The target is subunit IIA of a PTS fructose transporter from Dielma fastidiosa. The site is a largely nonpolar patch between helices, bordered by charged side chains and loops, and the binder is a helical miniprotein of 67 residues.

Target sequence: MIGIAICTHSDFAQGLCNAVEMIAGPQEQLTALNFMGDIGLEEYGEQLKKAAEGFSDGCIFVTDLENATPFNAALMAIAYTDNVILSGASMPLMLELVIKRAGEGYTPESLAREVLQSHCDAVSLKTSREVFGS

Starting binder: MSAMDRAAERVARFYQAAGQAERARKLLESAARHLGDYAEETGSPADERKFRSFLRLARRFFPDLEV

The predicted pose of the binder on its target:
Amino acid sequence: MIGIAICTHSDFAQGLCNAVEMIAGPQEQLTALNFMGDIGLEEYGEQLKKAAEGFSDGCIFVTDLENATPFNAALMAIAYTDNVILSGASMPLMLELVIKRAGEGYTPESLAREVLQSHCDAVSLKTSREVFGS
Amino acid sequence: MSAMDRAAERVARFYQAAGQAERARKLLESAARHLGDYAEETGSPADERKFRSFLRLARRFFPDLEV
Repeated sequence: MIGIAICTHSDFAQGLCNAVEMIAGPQEQLTALNFMGDIGLEEYGEQLKKAAEGFSDGCIFVTDLENATPFNAALMAIAYTDNVILSGASMPLMLELVIKRAGEGYTPESLAREVLQSHCDAVSLKTSREVFGS
Repeated sequence: MSAMDRAAERVARFYQAAGQAERARKLLESAARHLGDYAEETGSPADERKFRSFLRLARRFFPDLEV
């Protein structure tokens, strides 16, 4: 099963793991890697590499923001591997990942591409006028 | 039921309760289609059993689901 490492500023990663398990039930190979700002990019990147090494079928890194420290650490961690990065963590993204990764025959890239294709509209807007007419 | 089937059932129930039945349908349909394609590719009885178990679950939510 492809592992998921959530890499975010602060403990958002842990909060996201907790929310996923509230809805989907307990999840193996789902790891939160909080970037608390108490260590540098290189040391944090080594934590990401170690987490990915624990996943025998490869890893998807899920980050909160593109080009921020967690994303750049993940770039270092995926170098010369088949692992990938999805940036823009959300509940719909995570729920689809944890269900579909339990299917056979995915690579980290093929799973990530399928999930990304399904989530182009994960953000929506509602107004009182649209729902209630005023 | 597999761990996959149990998790998918929980998520599908959650989406339906949240008024997002179309999201539940798309999730179950695409997952079932992948499992079916993989079982056909490998010809494995174990993969076929996984596909049929998941498809049966998906059809409990959406009886007209085709893959």

Every structure and outcome here is computed rather than measured. Each step changes the baseline, the best design so far.

## Step 1: Leu27Val

Binder Leu27, in helix 2, rests against target Glu96, Ile99 and Lys100. When you put Leu27Val into the binder, predicted affinity roughly holds. Valine loses Lys100, but binder Ala31 picks it up, which may compensate. The baseline stays.

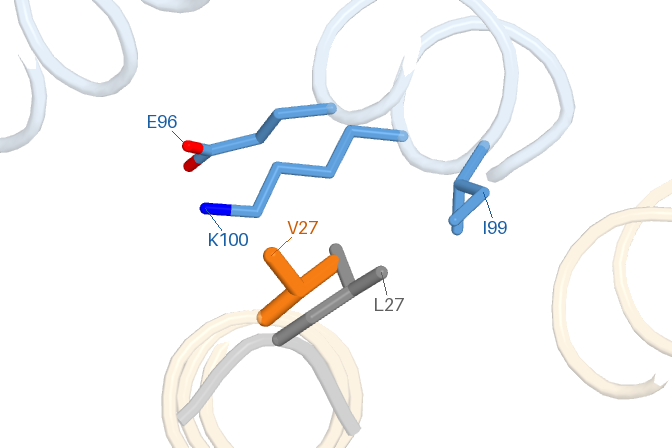
Leu27Val beside Glu96, Ile99 and Lys100, with the old side chain gray, the new one orange and target residues blue. Dashes in these pictures mark polar contacts in a single prediction; the text goes by what most predictions agree on, which may be fewer bonds.

## Step 2: Ala7Ile+Leu27Val+Ser30Gly

Binder Ala7, in helix 1, only grazes target Ala24, Gln27 and Ile99. Leu27 sits as before, and Ser30 hydrogen-bonds to target Lys100. The variant is predicted to bind more tightly, and all three changes enter the baseline.

Ile7 packs against target Val98 and Ile99, Val27 keeps only Glu96, and Gly30 gives up the hydrogen bond. Added nonpolar burial at position 7 is a plausible reason, though this step cannot separate the changes.

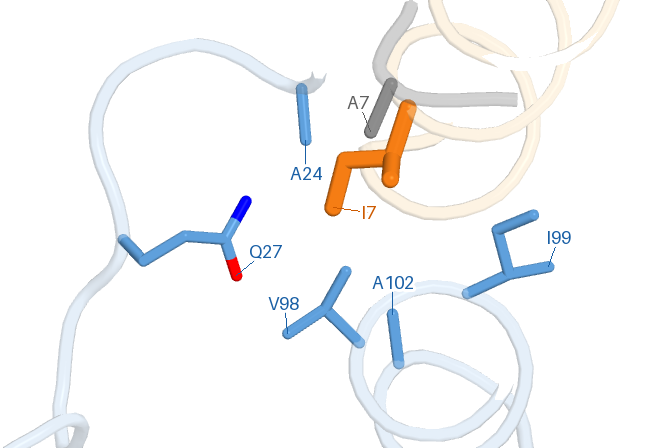
Ala7Ile near target Ala24, Val98 and Ile99.

## Step 3: Lys26Arg

Binder Lys26, in helix 2, forms a salt bridge with target Asp121. Lys26Arg is predicted to be neutral. Arginine keeps the bridge and adds a hydrogen bond to the backbone of target Ser118, apparently for little gain. Lysine stays.

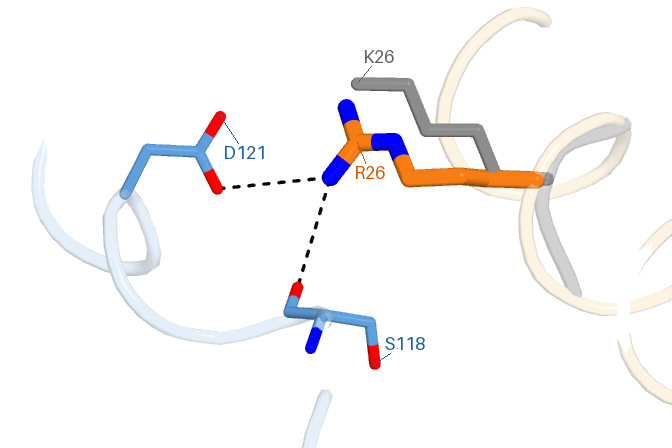
Lys26Arg with target Ser118 and Asp121.

## Step 4: Ile7Ala+His34Arg+Lys50Arg

Binder Ile7 covers target Val98 and Ile99. His34 hydrogen-bonds to the backbone of target Glu104 and lies against Gly105 and Tyr106, while Lys50, in helix 3, pairs with Glu104's charge. Given these changes, the variant is expected to fall far short of the baseline.

Arg34 adds a backbone hydrogen bond to Gly105, but Ala7 loses the packing and Arg50 the salt bridge. Either loss could matter.

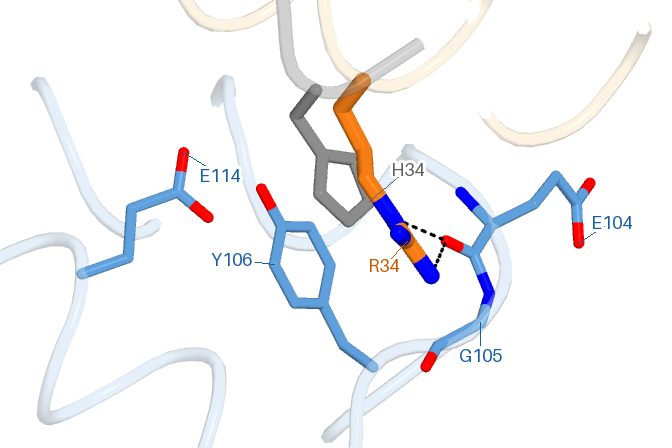
His34Arg with target Glu104, Gly105 and Tyr106.

## Step 5: Ile7Phe+His34Val+Leu35His

Binder Ile7 meets target Val98 and Ile99, His34 holds the Glu104 loop, and Leu35 just brushes Glu104. With these changes, predicted affinity falls sharply. No reliable pose emerges, so the cause is unresolved, although valine cannot make histidine's side-chain hydrogen bond.

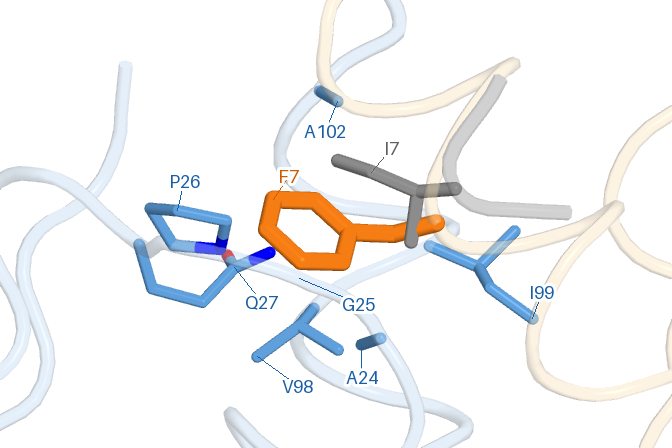
Ile7Phe, overlaid on the earlier pose, near target Ala24, Val98 and Ile99.

## Step 6: Leu35Asn

Binder Leu35, in helix 2, has only that marginal contact with target Glu104. The variant is modelled as much looser, with no dependable pose. So small a contact cannot explain this; leucine may instead support the binder's own fold.

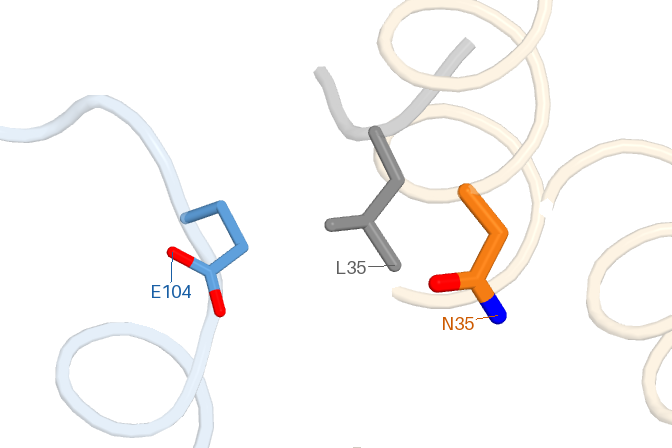
Leu35Asn near target Glu104.

## Step 7: Val11Leu+Arg23Phe+Gly30Trp

Binder Val11 nestles among target Ala24, Leu95 and Ile99, Arg23 leans on Pro92, and Gly30 skims Lys100 and Glu114. Together the changes are a large predicted setback. The binder's placement becomes uncertain. All three introduce bulky nonpolar groups, so crowding is possible.

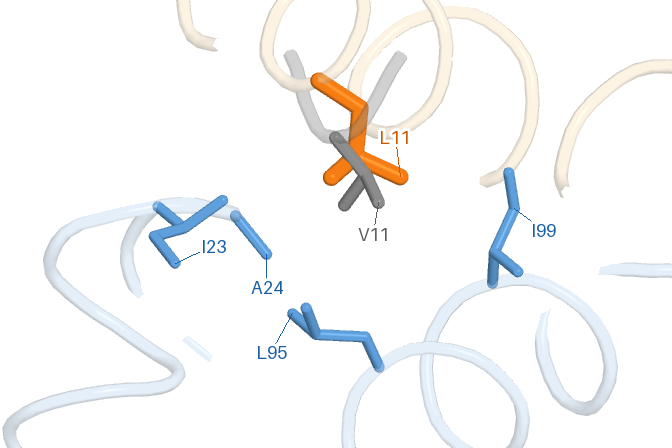
Val11Leu among target Ile23, Ala24, Leu95 and Ile99.

## Step 8: Met4Leu+Phe14Met+Tyr38Phe

Binder Met4 contacts target Ala102 and Gly103, Phe14 contacts Ile23, and Tyr38 contacts Glu104 and Gly105. This variant is expected to trail the baseline by far. It has no trustworthy pose and no identifiable culprit. Keeping side chains nonpolar is apparently not enough.

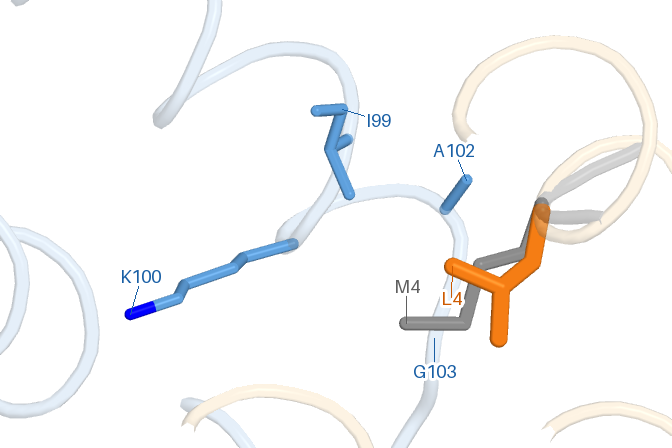
Met4Leu near target Ile99, Ala102 and Gly103.

## Step 9: Ala8Gly+Lys26His+Ala31Glu

Binder Ala8 touches target Ile99, Lys26 pairs with Asp121, and Ala31 touches Lys100. When you make these changes, predicted affinity drops steeply, and the pose is unresolved. Glycine may weaken helix 1, histidine may forfeit the salt bridge, or glutamate may not fit.

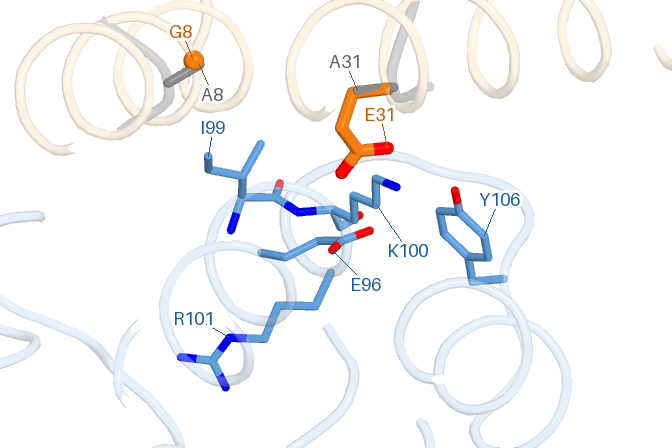
Ala31Glu and Ala8Gly, overlaid on the earlier pose, near target Ile99 and Lys100.

## Step 10: Ala8Val+Arg23Val+Ala31Phe

Binder Ala8, Arg23 and Ala31 rest on target Ile99, Pro92 and Lys100, respectively. The variant is predicted to bind far more loosely.

Phe31 spreads over target Ile99, Lys100, Gly103 and Tyr106, but Val8 hardly reaches Ile99, Val23 loses contact, and binder Met4 leaves Gly103. Larger residues at 8 and 31 may wedge the helices out of position.

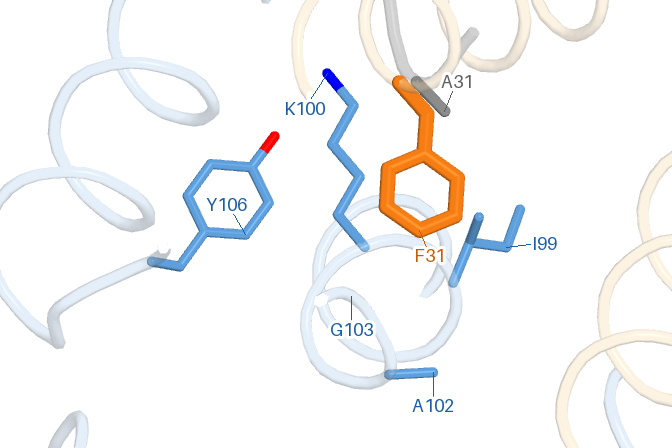
Ala31Phe among target Ile99, Lys100, Gly103 and Tyr106.

## Step 11: Ile7Thr+Arg23Val+Tyr38His

Binder Ile7 lies on target Val98 and Ile99, Arg23 on Pro92, and Tyr38 on Glu104 and Gly105. The combination is predicted to be neutral, so the baseline stands.

Threonine, branched like isoleucine, keeps the packing and hydrogen-bonds to target Gln27. His38 retains only Glu104. Val23 again makes no lasting contact, which suggests it was not the main problem in step 10.

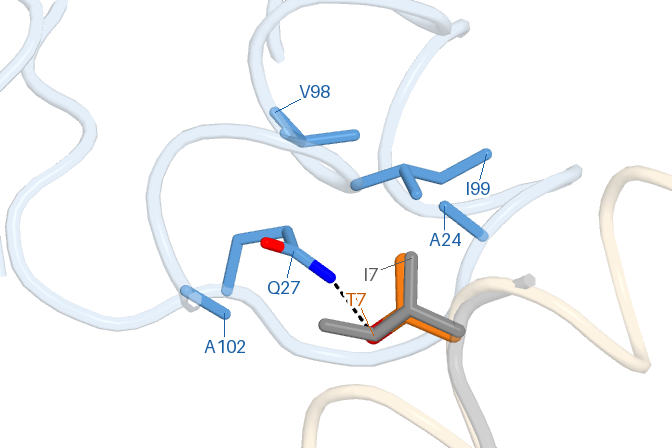
Ile7Thr with target Gln27, Val98 and Ile99.

## Step 12: Tyr15His+Arg23His+Val27Arg

Binder Tyr15 covers target Leu95, Arg23 meets Pro92, and Val27 meets Glu96. Given these changes, the variant is expected to fall well below the baseline. No convincing pose is found. Less nonpolar cover for Leu95 or crowding by Arg27 could contribute.

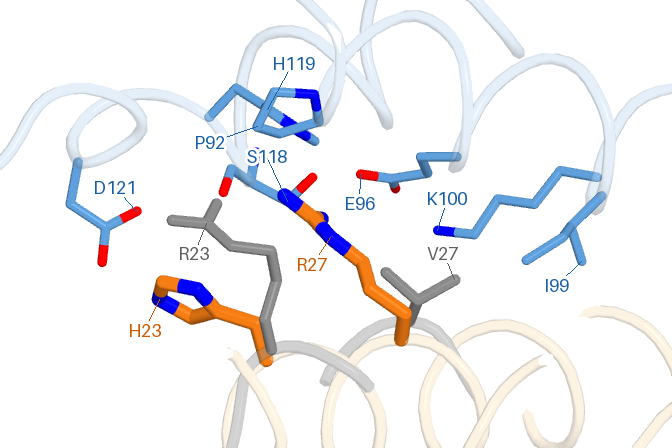
Val27Arg and Arg23His, overlaid on the earlier pose, near target Pro92, Glu96 and Lys100.

## Step 13: His34Tyr

Binder His34, in helix 2, hydrogen-bonds to the target's Glu104 backbone and packs against Gly105 and Tyr106. With tyrosine there, predicted affinity plunges and the pose becomes unreliable. The loop probably suits histidine's particular size and hydrogen-bond geometry, consistent with the poor predictions for variants carrying arginine or valine here.

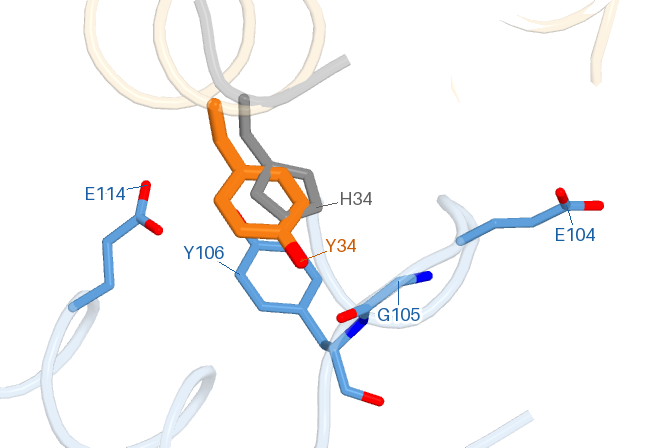
His34Tyr beside target Glu104, Gly105 and Tyr106.

## Step 14: Met4Glu

Binder Met4, near the start of helix 1, lies against target Ala102 and Gly103. The variant is computed to bind much more loosely. Glutamate keeps both contacts and adds Ile99, but its charge probably pays for shedding water against a surface with no positive partner.

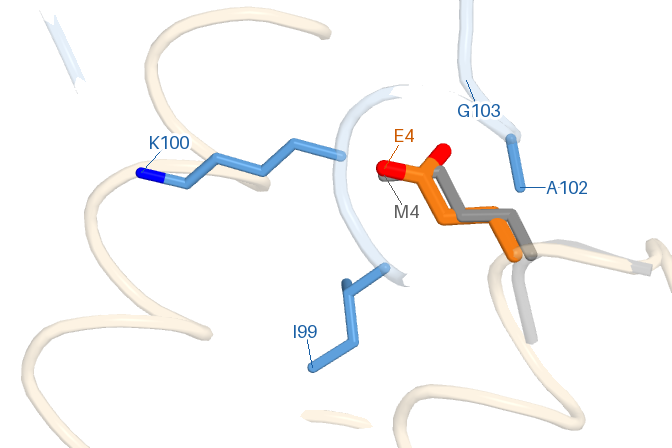
Met4Glu against target Ile99, Ala102 and Gly103.

## Step 15: Phe14Met

Binder Phe14, in helix 1, presses on target Ile23. Phe14Met alone is a major predicted setback. Methionine still reaches Ile23, but binder Val11 slips off target Ala24. The rigid ring may seat this helix better, and its loss could account for step 8.

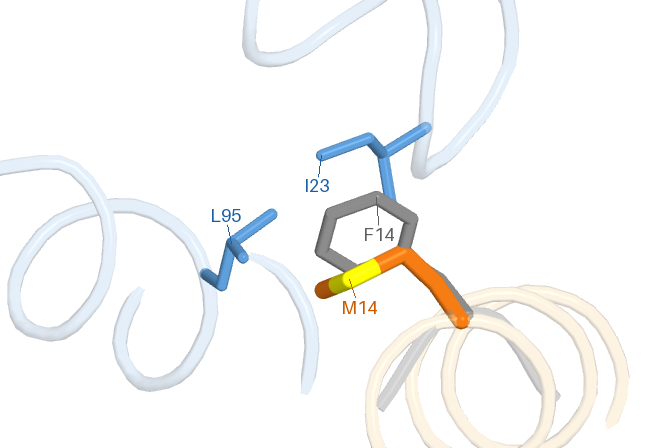
Phe14Met near target Ile23 and Leu95.

## Step 16: Val11Phe

Binder Val11, in helix 1, sits between target Ala24, Leu95 and Ile99. Given Val11Phe, the variant is expected to lag far behind the baseline. No credible pose remains. The space likely fits only a compact side chain, which agrees with step 7, where leucine was among the changes.

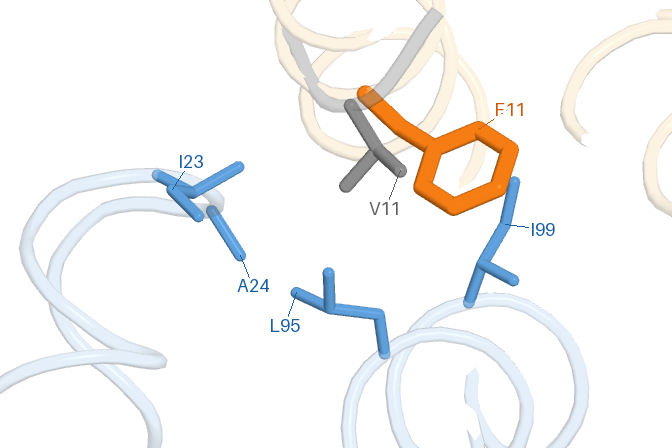
Val11Phe among target Ala24, Leu95 and Ile99.

## Step 17: Asp47Ser

Binder Asp47, in helix 3, has no persistent contact with the target. When you put Asp47Ser into the binder, predicted affinity rises, and this becomes the baseline. Serine hydrogen-bonds to target Glu104. Removing a negative charge near that glutamate probably also relieves repulsion.

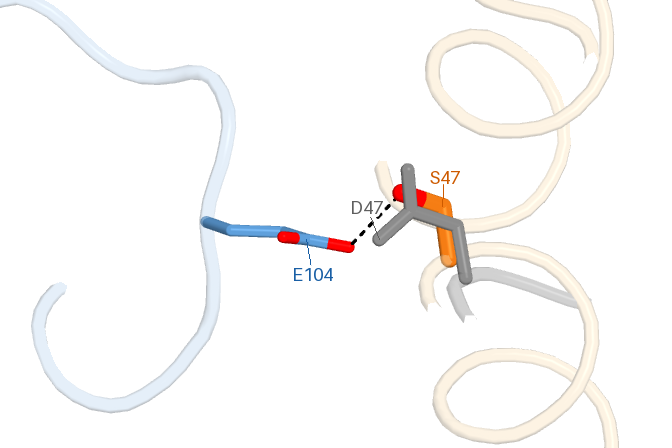
Asp47Ser with target Glu104.

## Step 18: Lys26Arg

In the current baseline, binder Lys26 only grazes target Asp121. The variant is predicted to bind about as tightly. Arginine forms a salt bridge with Asp121, but exposed charge pairs often gain little over contact with water. Lysine stays.

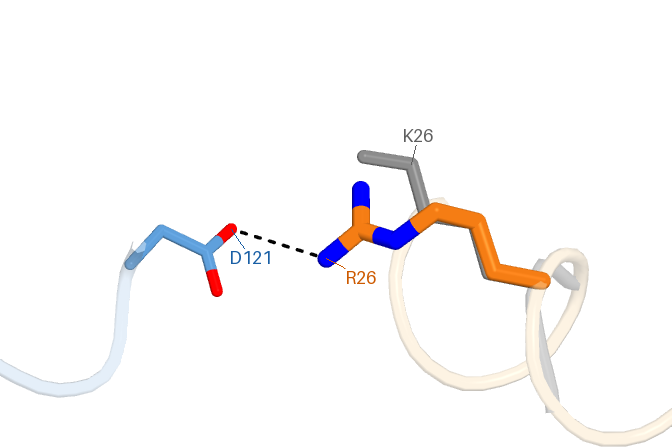
Lys26Arg with target Asp121.

## What this target wants

The best design carries Ala7Ile+Leu27Val+Ser30Gly+Asp47Ser. It has a confidently modelled interface and is predicted to bind far better than the start.

Final binder: MSAMDRIAERVARFYQAAGQAERARKVLEGAARHLGDYAEETGSPASERKFRSFLRLARRFFPDLEV

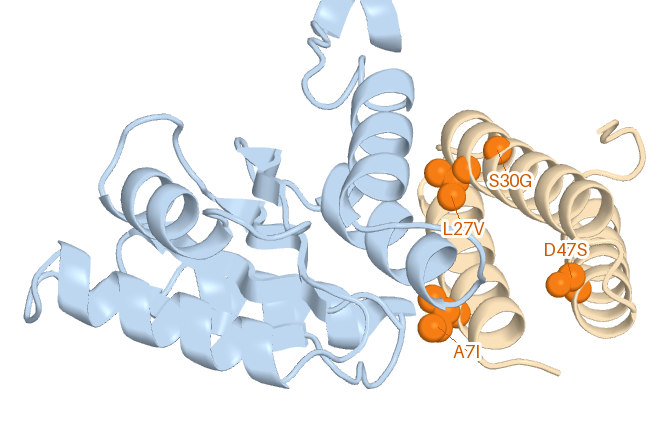
The final complex, with the target pale blue, the binder pale orange and side chains that differ from the start as orange spheres.

The predictions favor a close nonpolar fit between binder helix 1 and the target patch from Ile23 and Ala24 across Leu95 to Ala102. That means methionine rather than an acid at binder position 4, compact valine at 11 and an aromatic ring at 14. Evidence from combined changes also supports a branched residue at 7 and alanine at 8 and 31.

At the target's Glu104 loop, they favor binder His34 for the backbone and neutral Ser47 for the side chain, with Lys50 retained as its charge partner. Leu35 is worth keeping despite its slight contact. Binder positions 23, 26, 27 and 38 appear to allow some variation. The main things to avoid are extra bulk in snug positions, charge against the nonpolar patch and an acid near target Glu104.